# Substitutions in a minibinder against adenylate kinase

Our target was adenylate kinase from the Parcubacteria group.

Target sequence: MIKTFILMGLTGSGKGKQAELLSNKTGFPVISTGGRLREIVKVGDAVGKKVAEIMNSGDLVPSWFVQYIFQQALFGIGENDGVIFEGACRMEPEARLFTEVCEWLDRDFRVLYFKVSNATVAERLRKRQKIEDRQDDDPAVFQSRLKNFHEHTVPAVEYFRSINKVIDIDGEPLPDAVFAELWQKISAL

Starting binder: MELTPEMTPREKAELIIKHKGVEVVKKMLKHYEQGGLDQVFGYHYGSLVDEDVVFEVRELIAELEQ

The two are predicted to dock like this:
């Protein structure tokens, strides 16, 4: 029934792994910003060359171009086709535009929001290091990531919540347990 | 020369910095918070770069700036 999903969550929340698991289960393709940008560059036209120049300099394409990518994906699939978006709607204006496009297409969707504590994400990063006696480094990098998420992405999630599109998923367990909750909740739709 | 799946995250980070240069990598890290793993690193390296690799990139940059 619901065939359009947006995966959202703090970097390190495991949402990428869950996109893979959901795609494997449903057969729905994952549309990602990076993958679409590579395809656009391969065309080799003026737009592709512009994108390559921006990305090779270490910059981001404009937010409106990211929105164009996801609109292009929505317009390019049949009404009964499923799709999984990763990296969409990171800011509230993007979330509102995505909703307007879906409403215009009569395409229902849900946001899968993966919740994980800041402490768990920090712990996961430290445990991945192989050097045991390494002193704990400054967590300022993680704090910058948290600030950006709270300033830009949380408002987008709250917008989606205000229109009853959000499904909260506990991201603390191991990946298979996270997916079991995810699947149980979307199967009830 | 090129990243391979067999490389450790630290080895991958070293090659990324060598290939892109410190200044480009610093811009990528600055934008990583907004653009995320897929747009910033996945565009260049696909699935070869994960969160562990990005962590090592940050560590190497911090070491170079001391």
């Amino acid at each position: 029934m619901i065939k359009t999903f947006i995966l959202m969550g703090l970097t390190g929340s495991g949402k990428g792994k869950q996109a893979e698991l959901l795609s494997n289960k449903t057969g729905f393709p994952v549309i990602s910003t990076g993958g679409r940008l590579r395809e656009i560059v391969k065309v080799g036209d003026a737009v592709g060359k512009k994108v390559a120049e921006i990305m090779n300099s270490g910059d981001l394409v404009p937010s409106w171009f990211v929105q164009y990518i996801f609109q292009q994906a929505l317009f390019g699939i049949g009404e009964n086709d499923g799709v999984i978006f990763e990296g969409a709607c990171r800011m509230e204006p993007e979330a509102r535009l995505f909703t307007e496009v879906c409403e215009w297409l009569d395409r229902d969707f849900r946001v899968l929001y993966f919740k994980v504590s800041n402490a768990t994400v920090a712990e996961r990063l430290r445990k991945r290091q192989k050097i045991e006696d390494r002193q704990d480094d400054d967590p300022a990098v993680f704090q910058s990531r948290l600030k950006n998420f709270h300033e830009h992405t949380v408002p987008a999630v709250e917008y989606f919540r205000s229109i009853n599109k959000v499904i909260d998923i506990d991201g603390e367990p191991l990946p298979d347990a996270v997916f079991a909750e995810l699947w149980q909740k979307i199967s009830a739709l | 020369m090129e990243l391979t799946p067999e490389m450790t995250p630290r080895e991958k980070a070293e090659l990324i910095i060598k290939h892109k240069g410190v200044e480009v990598v610093k811009k990528m890290l600055k934008h990583y918070e907004q653009g995320g793993l897929d747009q910033v690193f996945g565009y260049h390296y696909g699935s070869l770069v994960d969160e562990d690799v990005v962590f090592e990139v940050r560590e190497l940059i911090a070491e170079l700036e001391q």

Every structure and binding effect you will meet here was computed, not measured.

## Leucine 37 to aspartate

Aspartate at binder position 37: no predicted change in binding. Neither side chain held a steady target contact. Next door, binder Asp38 lost its hydrogen bond to target Ser32, apparently at little cost. We kept the starting design as our baseline.

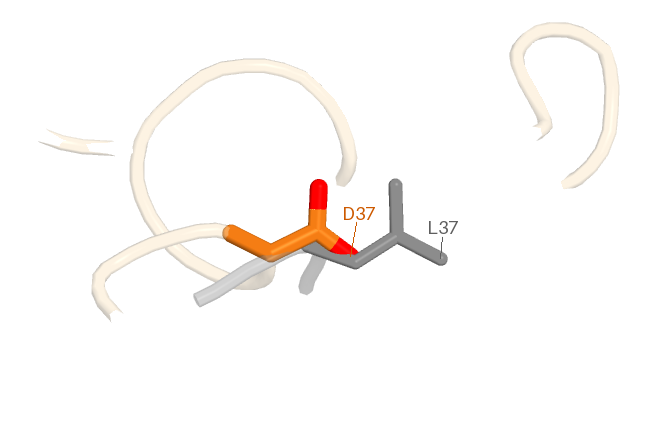
Leucine 37 to aspartate, old side chain gray and new orange, with no target residue (blue in these close-ups) near enough to draw. These views use one predicted model apiece and draw its polar contacts as dashes; the text follows the consensus of the predictions, so the two can differ.

## Glycine 36 to tyrosine

The predicted affinity conferred by this substitution roughly equaled the baseline's. The loop glycine had only grazed target Arg90, while tyrosine rested against both Leu60 and Arg90. The ring evidently fitted, but it was not carried forward.

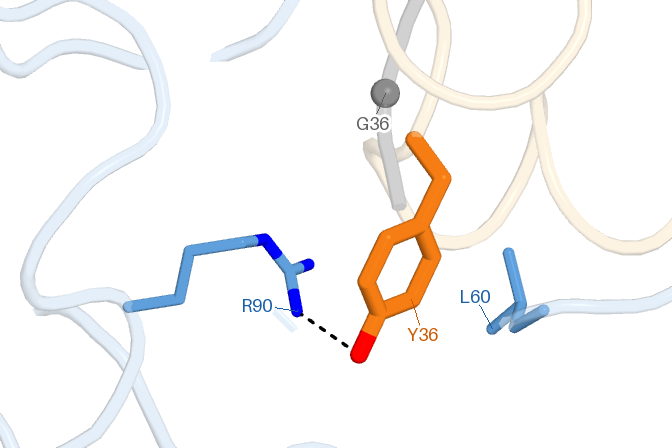
Glycine 36 to tyrosine, with target Leu60 and Arg90.

## Glycine 36 to glutamate, aspartate 38 to asparagine, glutamate 63 to leucine

This variant was probably a step backward, the prediction said. Glu36 formed a salt bridge with target Arg90, but binder Gly35 lost its backbone hydrogen bond there. Asn38 also gave up the aspartate's bonds to target Ser32 and the backbone of Thr33 and Gly34. Those losses may have outweighed the new bridge.

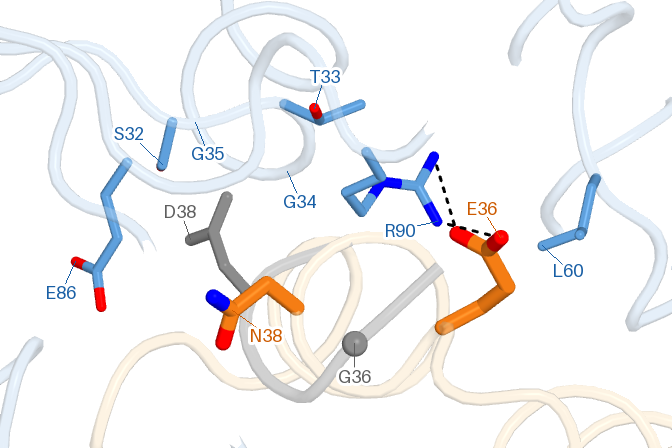
Glycine 36 to glutamate and aspartate 38 to asparagine, with target Ser32, Thr33, Gly34 and Arg90.

## Threonine 8 to aspartate, glutamine 39 to arginine, histidine 44 to phenylalanine

These three together: a weaker predicted binder. Binder Gln39 had nestled against target Thr33, Leu37 and Leu60. Arginine reached target Glu94 for a salt bridge, but brought positive charge close to Arg90. Phe44 could not reproduce the histidine's hydrogen bond to the target Met55 backbone. Either substitution could have hurt.

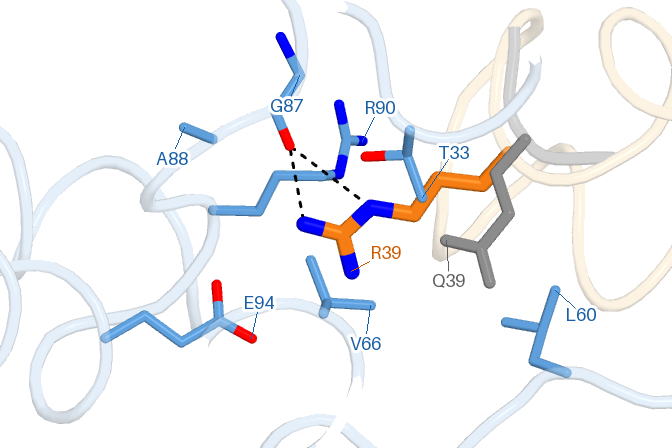
Glutamine 39 to arginine, with target Thr33, Arg90 and Glu94.

## Tyrosine 43 to methionine, aspartate 52 to glutamate, glutamate 56 to leucine

This variant's predicted affinity trailed the baseline's, and it could not be placed reliably on the target. Binder Tyr43 had covered target Leu37, Arg38, Val41 and Met55, while Asp52 lay against target Arg128. A flexible methionine might replace that broad ring poorly, though we could not separate the substitutions.

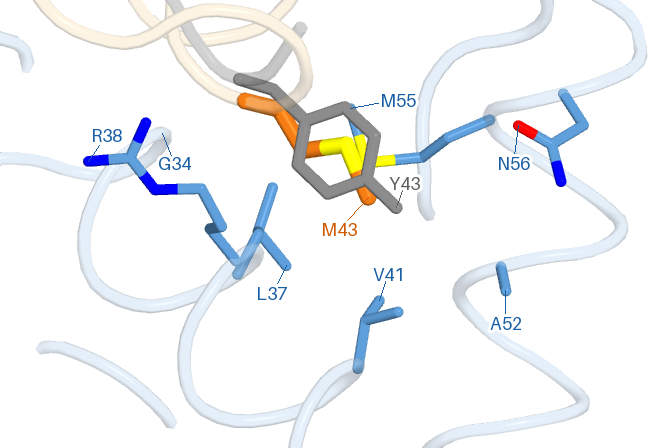
Tyrosine 43 to methionine, with target Leu37, Arg38, Val41 and Met55.

## Arginine 10 to proline, glutamate 33 to leucine, arginine 58 to methionine

Here the modelling suggested a probably neutral change. Binder Leu33 settled against target Ser144 and Arg145, and two like-charge encounters, with target Arg134 and Arg145, disappeared. However, binder Val24 lost contact with target Ser57. The baseline stayed.

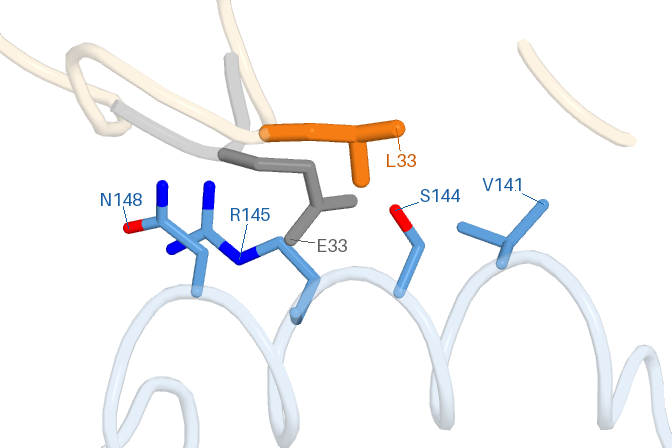
Glutamate 33 to leucine, with target Ser144 and Arg145.

## Lysine 27 to serine, methionine 28 to tyrosine

This pair: a far weaker predicted binder, without a dependable binding pose. On the second helix, Lys27 had formed a salt bridge with target Asp59 and a hydrogen bond to the Ser57 backbone. Serine is short and uncharged, and Tyr28 may also have crowded target Gly58.

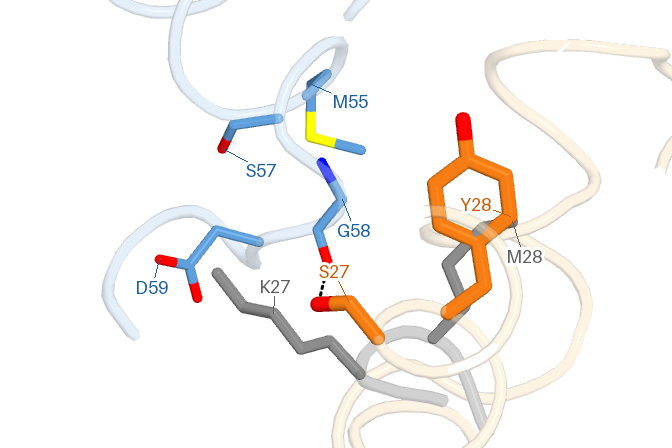
Lysine 27 to serine and methionine 28 to tyrosine, with target Ser57, Gly58 and Asp59.

## Arginine 10 to glutamine, valine 40 to tyrosine, tyrosine 43 to aspartate

The computed affinity fell far below the baseline's, and again no trustworthy pose emerged. Asp43 offered a small, charged group where the ring had covered a largely hydrophobic patch. Added bulk at binder position 40, near target Leu60, was another possible cause.

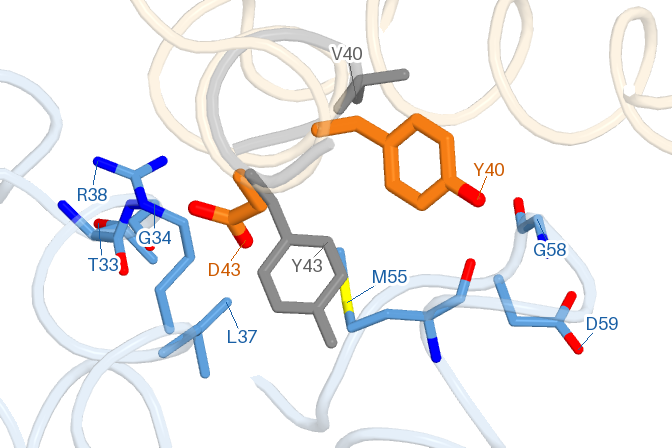
Tyrosine 43 to aspartate and valine 40 to tyrosine, laid onto the earlier pose, with target Leu37, Arg38, Met55 and Gly58.

## Arginine 58 to tyrosine

This substitution was probably an improvement, by prediction. On the fourth helix, arginine had touched target Val141 while sitting near the like charge of Arg145. Tyrosine kept the contact without the repulsion. So had methionine in an earlier, neutral combination, so the ring itself may have mattered. This became our baseline.

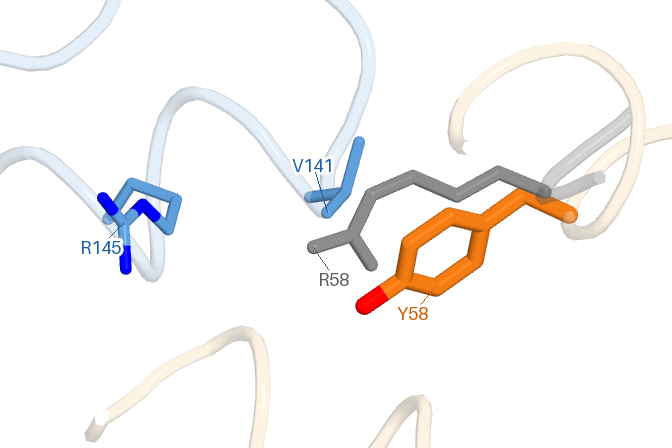
Arginine 58 to tyrosine, with target Val141 and Arg145.

## Glutamate 33 to phenylalanine, glutamine 39 to lysine, tyrosine 43 to methionine

This trio: a much weaker predicted binder, with no convincing placement. It removed Glu33's hydrogen bond to target Ser144, put positive charge at position 39 and took away the Tyr43 ring. The last two echoed earlier losses, but none was tested alone.

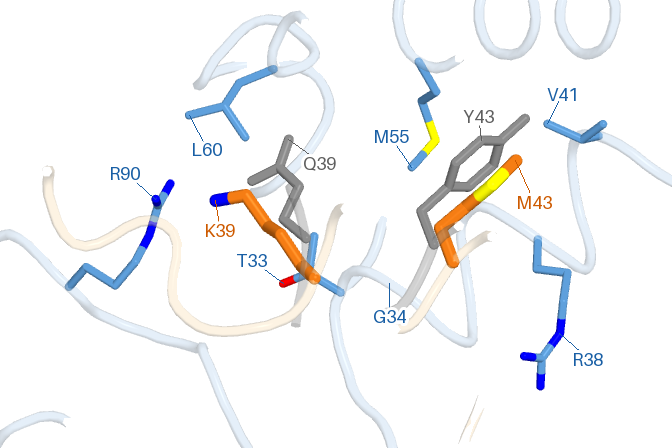
Tyrosine 43 to methionine and glutamine 39 to lysine, with target Thr33, Arg38, Met55 and Arg90.

## Glutamine 34 to methionine, valine 40 to isoleucine

The expected affinity with this pair about matched the baseline's. Met34 leaned on target Asn148, and Ile40 reached target Gly58 and Leu60, where the old side chains had made only glancing contacts. Extra packing brought no clear benefit, and we kept neither.

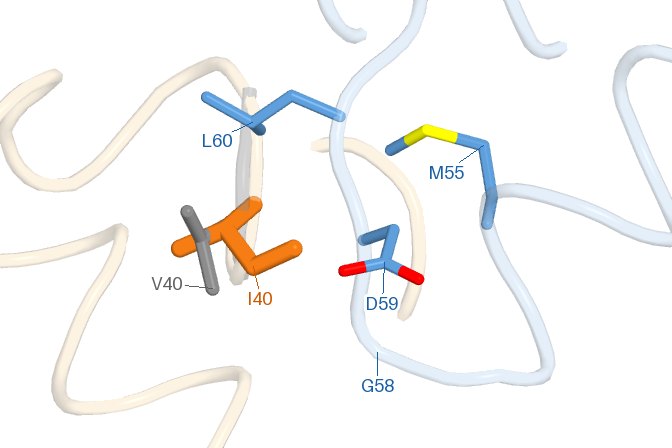
Valine 40 to isoleucine, with target Gly58 and Leu60.

## Histidine 19 to glutamine, glutamate 59 to glutamine

The two glutamines were probably a gain, according to the prediction. Neither original residue had a steady target contact in this baseline, and Gln59 only brushed target Arg134, Asp136 and Asp138. Removing negative charge near those aspartates may have helped, but the contacts did not really explain the result. Both substitutions entered the baseline.

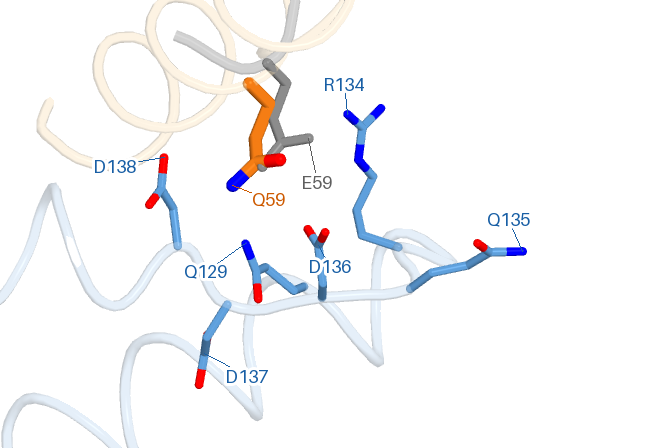
Glutamate 59 to glutamine, with target Arg134, Asp136 and Asp138.

## Glutamine 34 to arginine, glycine 36 to tyrosine, leucine 37 to aspartate

This combination: a stronger predicted binder. Arg34 traded contact with target Leu60 for a backbone hydrogen bond with Arg90, and Tyr36 lay against both. Asp37 now formed a salt bridge with target Arg145, which binder Tyr32 also engaged.

Remember that Tyr36 and Asp37 had each been neutral alone. Their value may have depended on context, or Arg34 may have supplied the gain. We carried all three forward.

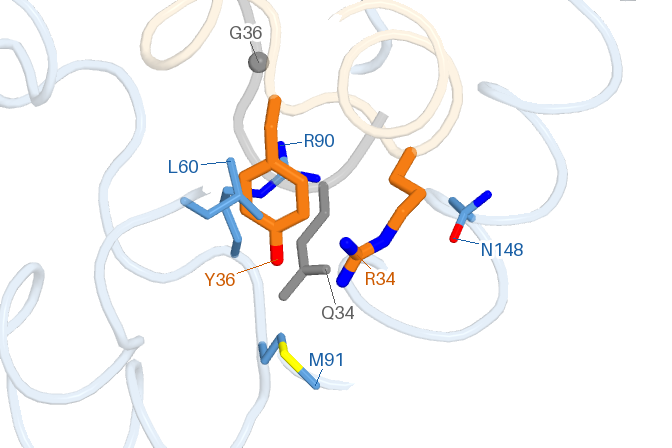
Glutamine 34 to arginine and glycine 36 to tyrosine, with target Leu60 and Arg90.

## Glutamate 33 to alanine, tyrosine 36 to glutamate, aspartate 38 to valine

This variant's modelled affinity lagged far behind the baseline's. Ala33 preserved the backbone bonds to target Ser144 and Arg145, but Glu36 lost the ring's contact with target Arg90. Val38 could not accept hydrogen bonds from the target Thr33 and Gly34 backbone as aspartate had. Suspicion therefore fell on positions 36 and 38.

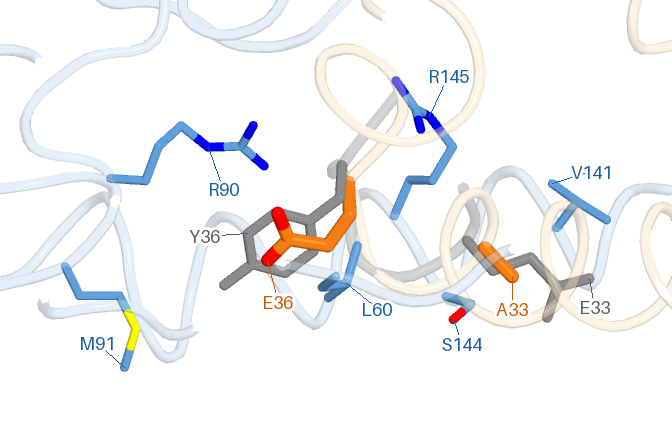
Glutamate 33 to alanine and tyrosine 36 to glutamate, with target Leu60, Arg90, Ser144 and Arg145.

## Glycine 35 to leucine, tyrosine 43 to phenylalanine, glutamate 51 to glutamine

The prediction marked this as probably a large loss, with no reliable pose. Binder Gly35 had bonded to target Arg90 through its backbone, in a loop where leucine might not fit. Gln51 lacked the charge for glutamate's salt bridge with target Arg128. Phe43 retained a ring, so we could not tell whether the hydroxyl mattered.

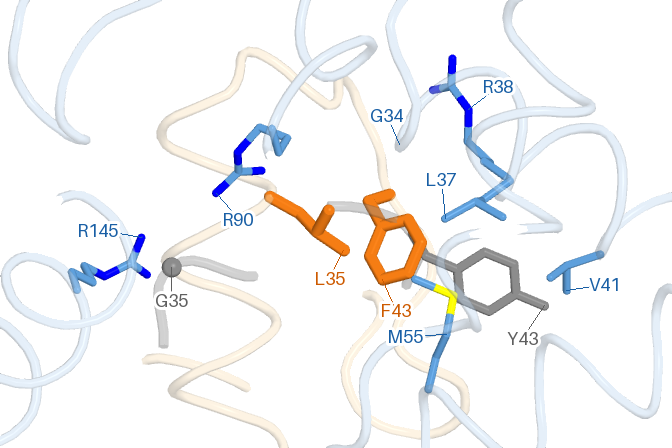
Tyrosine 43 to phenylalanine and glycine 35 to leucine, with target Arg38, Met55 and Arg90.

## Tyrosine 32 to phenylalanine, glutamine 39 to asparagine, phenylalanine 55 to arginine

These three: a far weaker predicted binder. Phe32 kept the tyrosine's contacts, but the shorter Asn39 missed target Leu37 and the Val61 backbone. Phe55 had rested on target Gln129 and Ile131. Its replacement instead put positive charge near Arg128, and binder Asp50 lost its salt bridge there. Both reach and charge plausibly contributed.

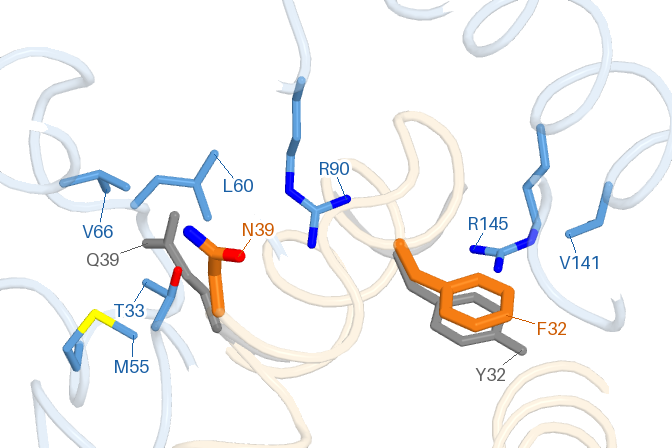
Glutamine 39 to asparagine and tyrosine 32 to phenylalanine, with target Thr33, Leu60, Val141 and Arg145.

## Valine 53 to isoleucine

The predicted affinity conferred by Ile53 was about level with the baseline's. Neither side chain steadily touched the target. Binder Asp50 again lost its bridge to target Arg128, suggesting that this bridge alone was dispensable. We kept valine.

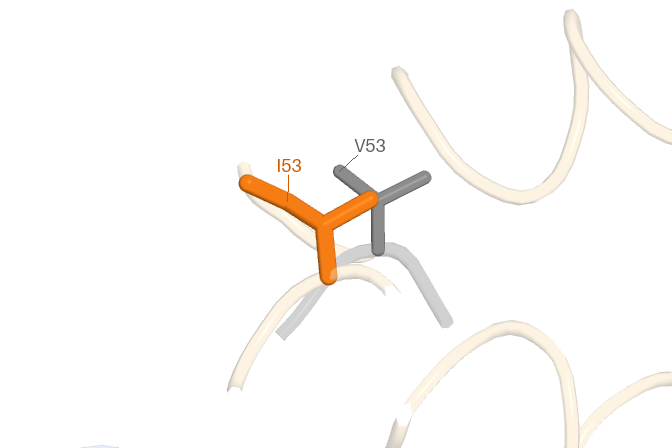
Valine 53 to isoleucine, with no target residue near enough to draw.

## Tyrosine 36 to phenylalanine, histidine 44 to serine

This pair was probably a setback for modelled binding. Phe36 still lay against target Leu60 and Arg90, whereas Ser44 lost both the histidine's packing on target Met55 and its hydrogen bond to that backbone. Position 44 seemed the likelier cause, although the missing tyrosine hydroxyl could have contributed.

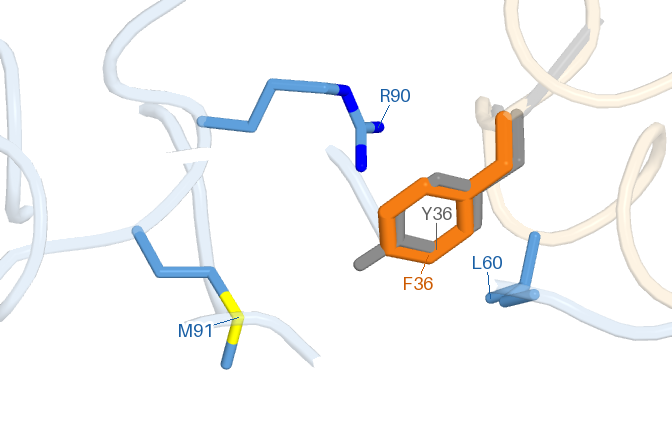
Tyrosine 36 to phenylalanine, with target Leu60, Arg90 and Met91.

## The design and its target

Our best design carried Gln19, Arg34, Tyr36, Asp37, Tyr58 and Gln59. It had a confidently modelled interface and was predicted to bind far better than the start.

Final binder: MELTPEMTPREKAELIIKQKGVEVVKKMLKHYERGYDDQVFGYHYGSLVDEDVVFEVYQLIAELEQ

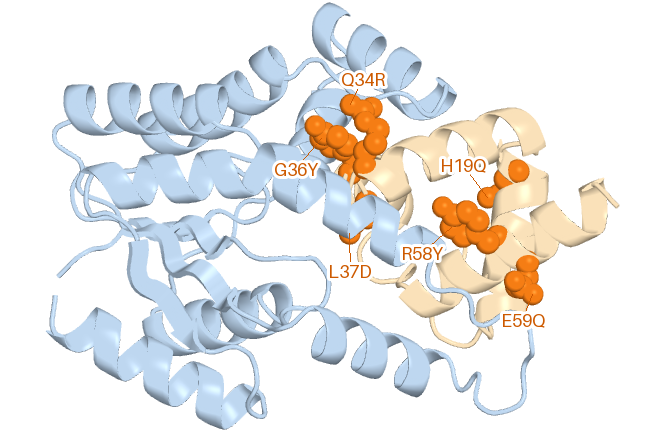
The final complex, target pale blue and binder pale orange, with side chains that differ from the start as orange spheres.

So what did this target want? Most evidence came from combined substitutions, but the predictions favored aromatic binder residues on several patches: Tyr43 on target Leu37, Arg38, Val41 and Met55; Tyr36 on Leu60 and Arg90; Phe55 on Gln129 and Ile131; and Tyr58 on Val141.

They favored hydrogen bonds to the target backbone from binder Asp38, Gln39 and His44, with glycine retained at 35. They also favored complementary charges: binder Lys27 for target Asp59, Asp37 for target Arg145, and Glu51 for target Arg128.

They argued against positive charge at binder positions 39, 55 and 58, near target arginines, and against shrinking the side chains at 27, 39, 43 and 44. Simply adding a contact was often not enough to improve predicted binding.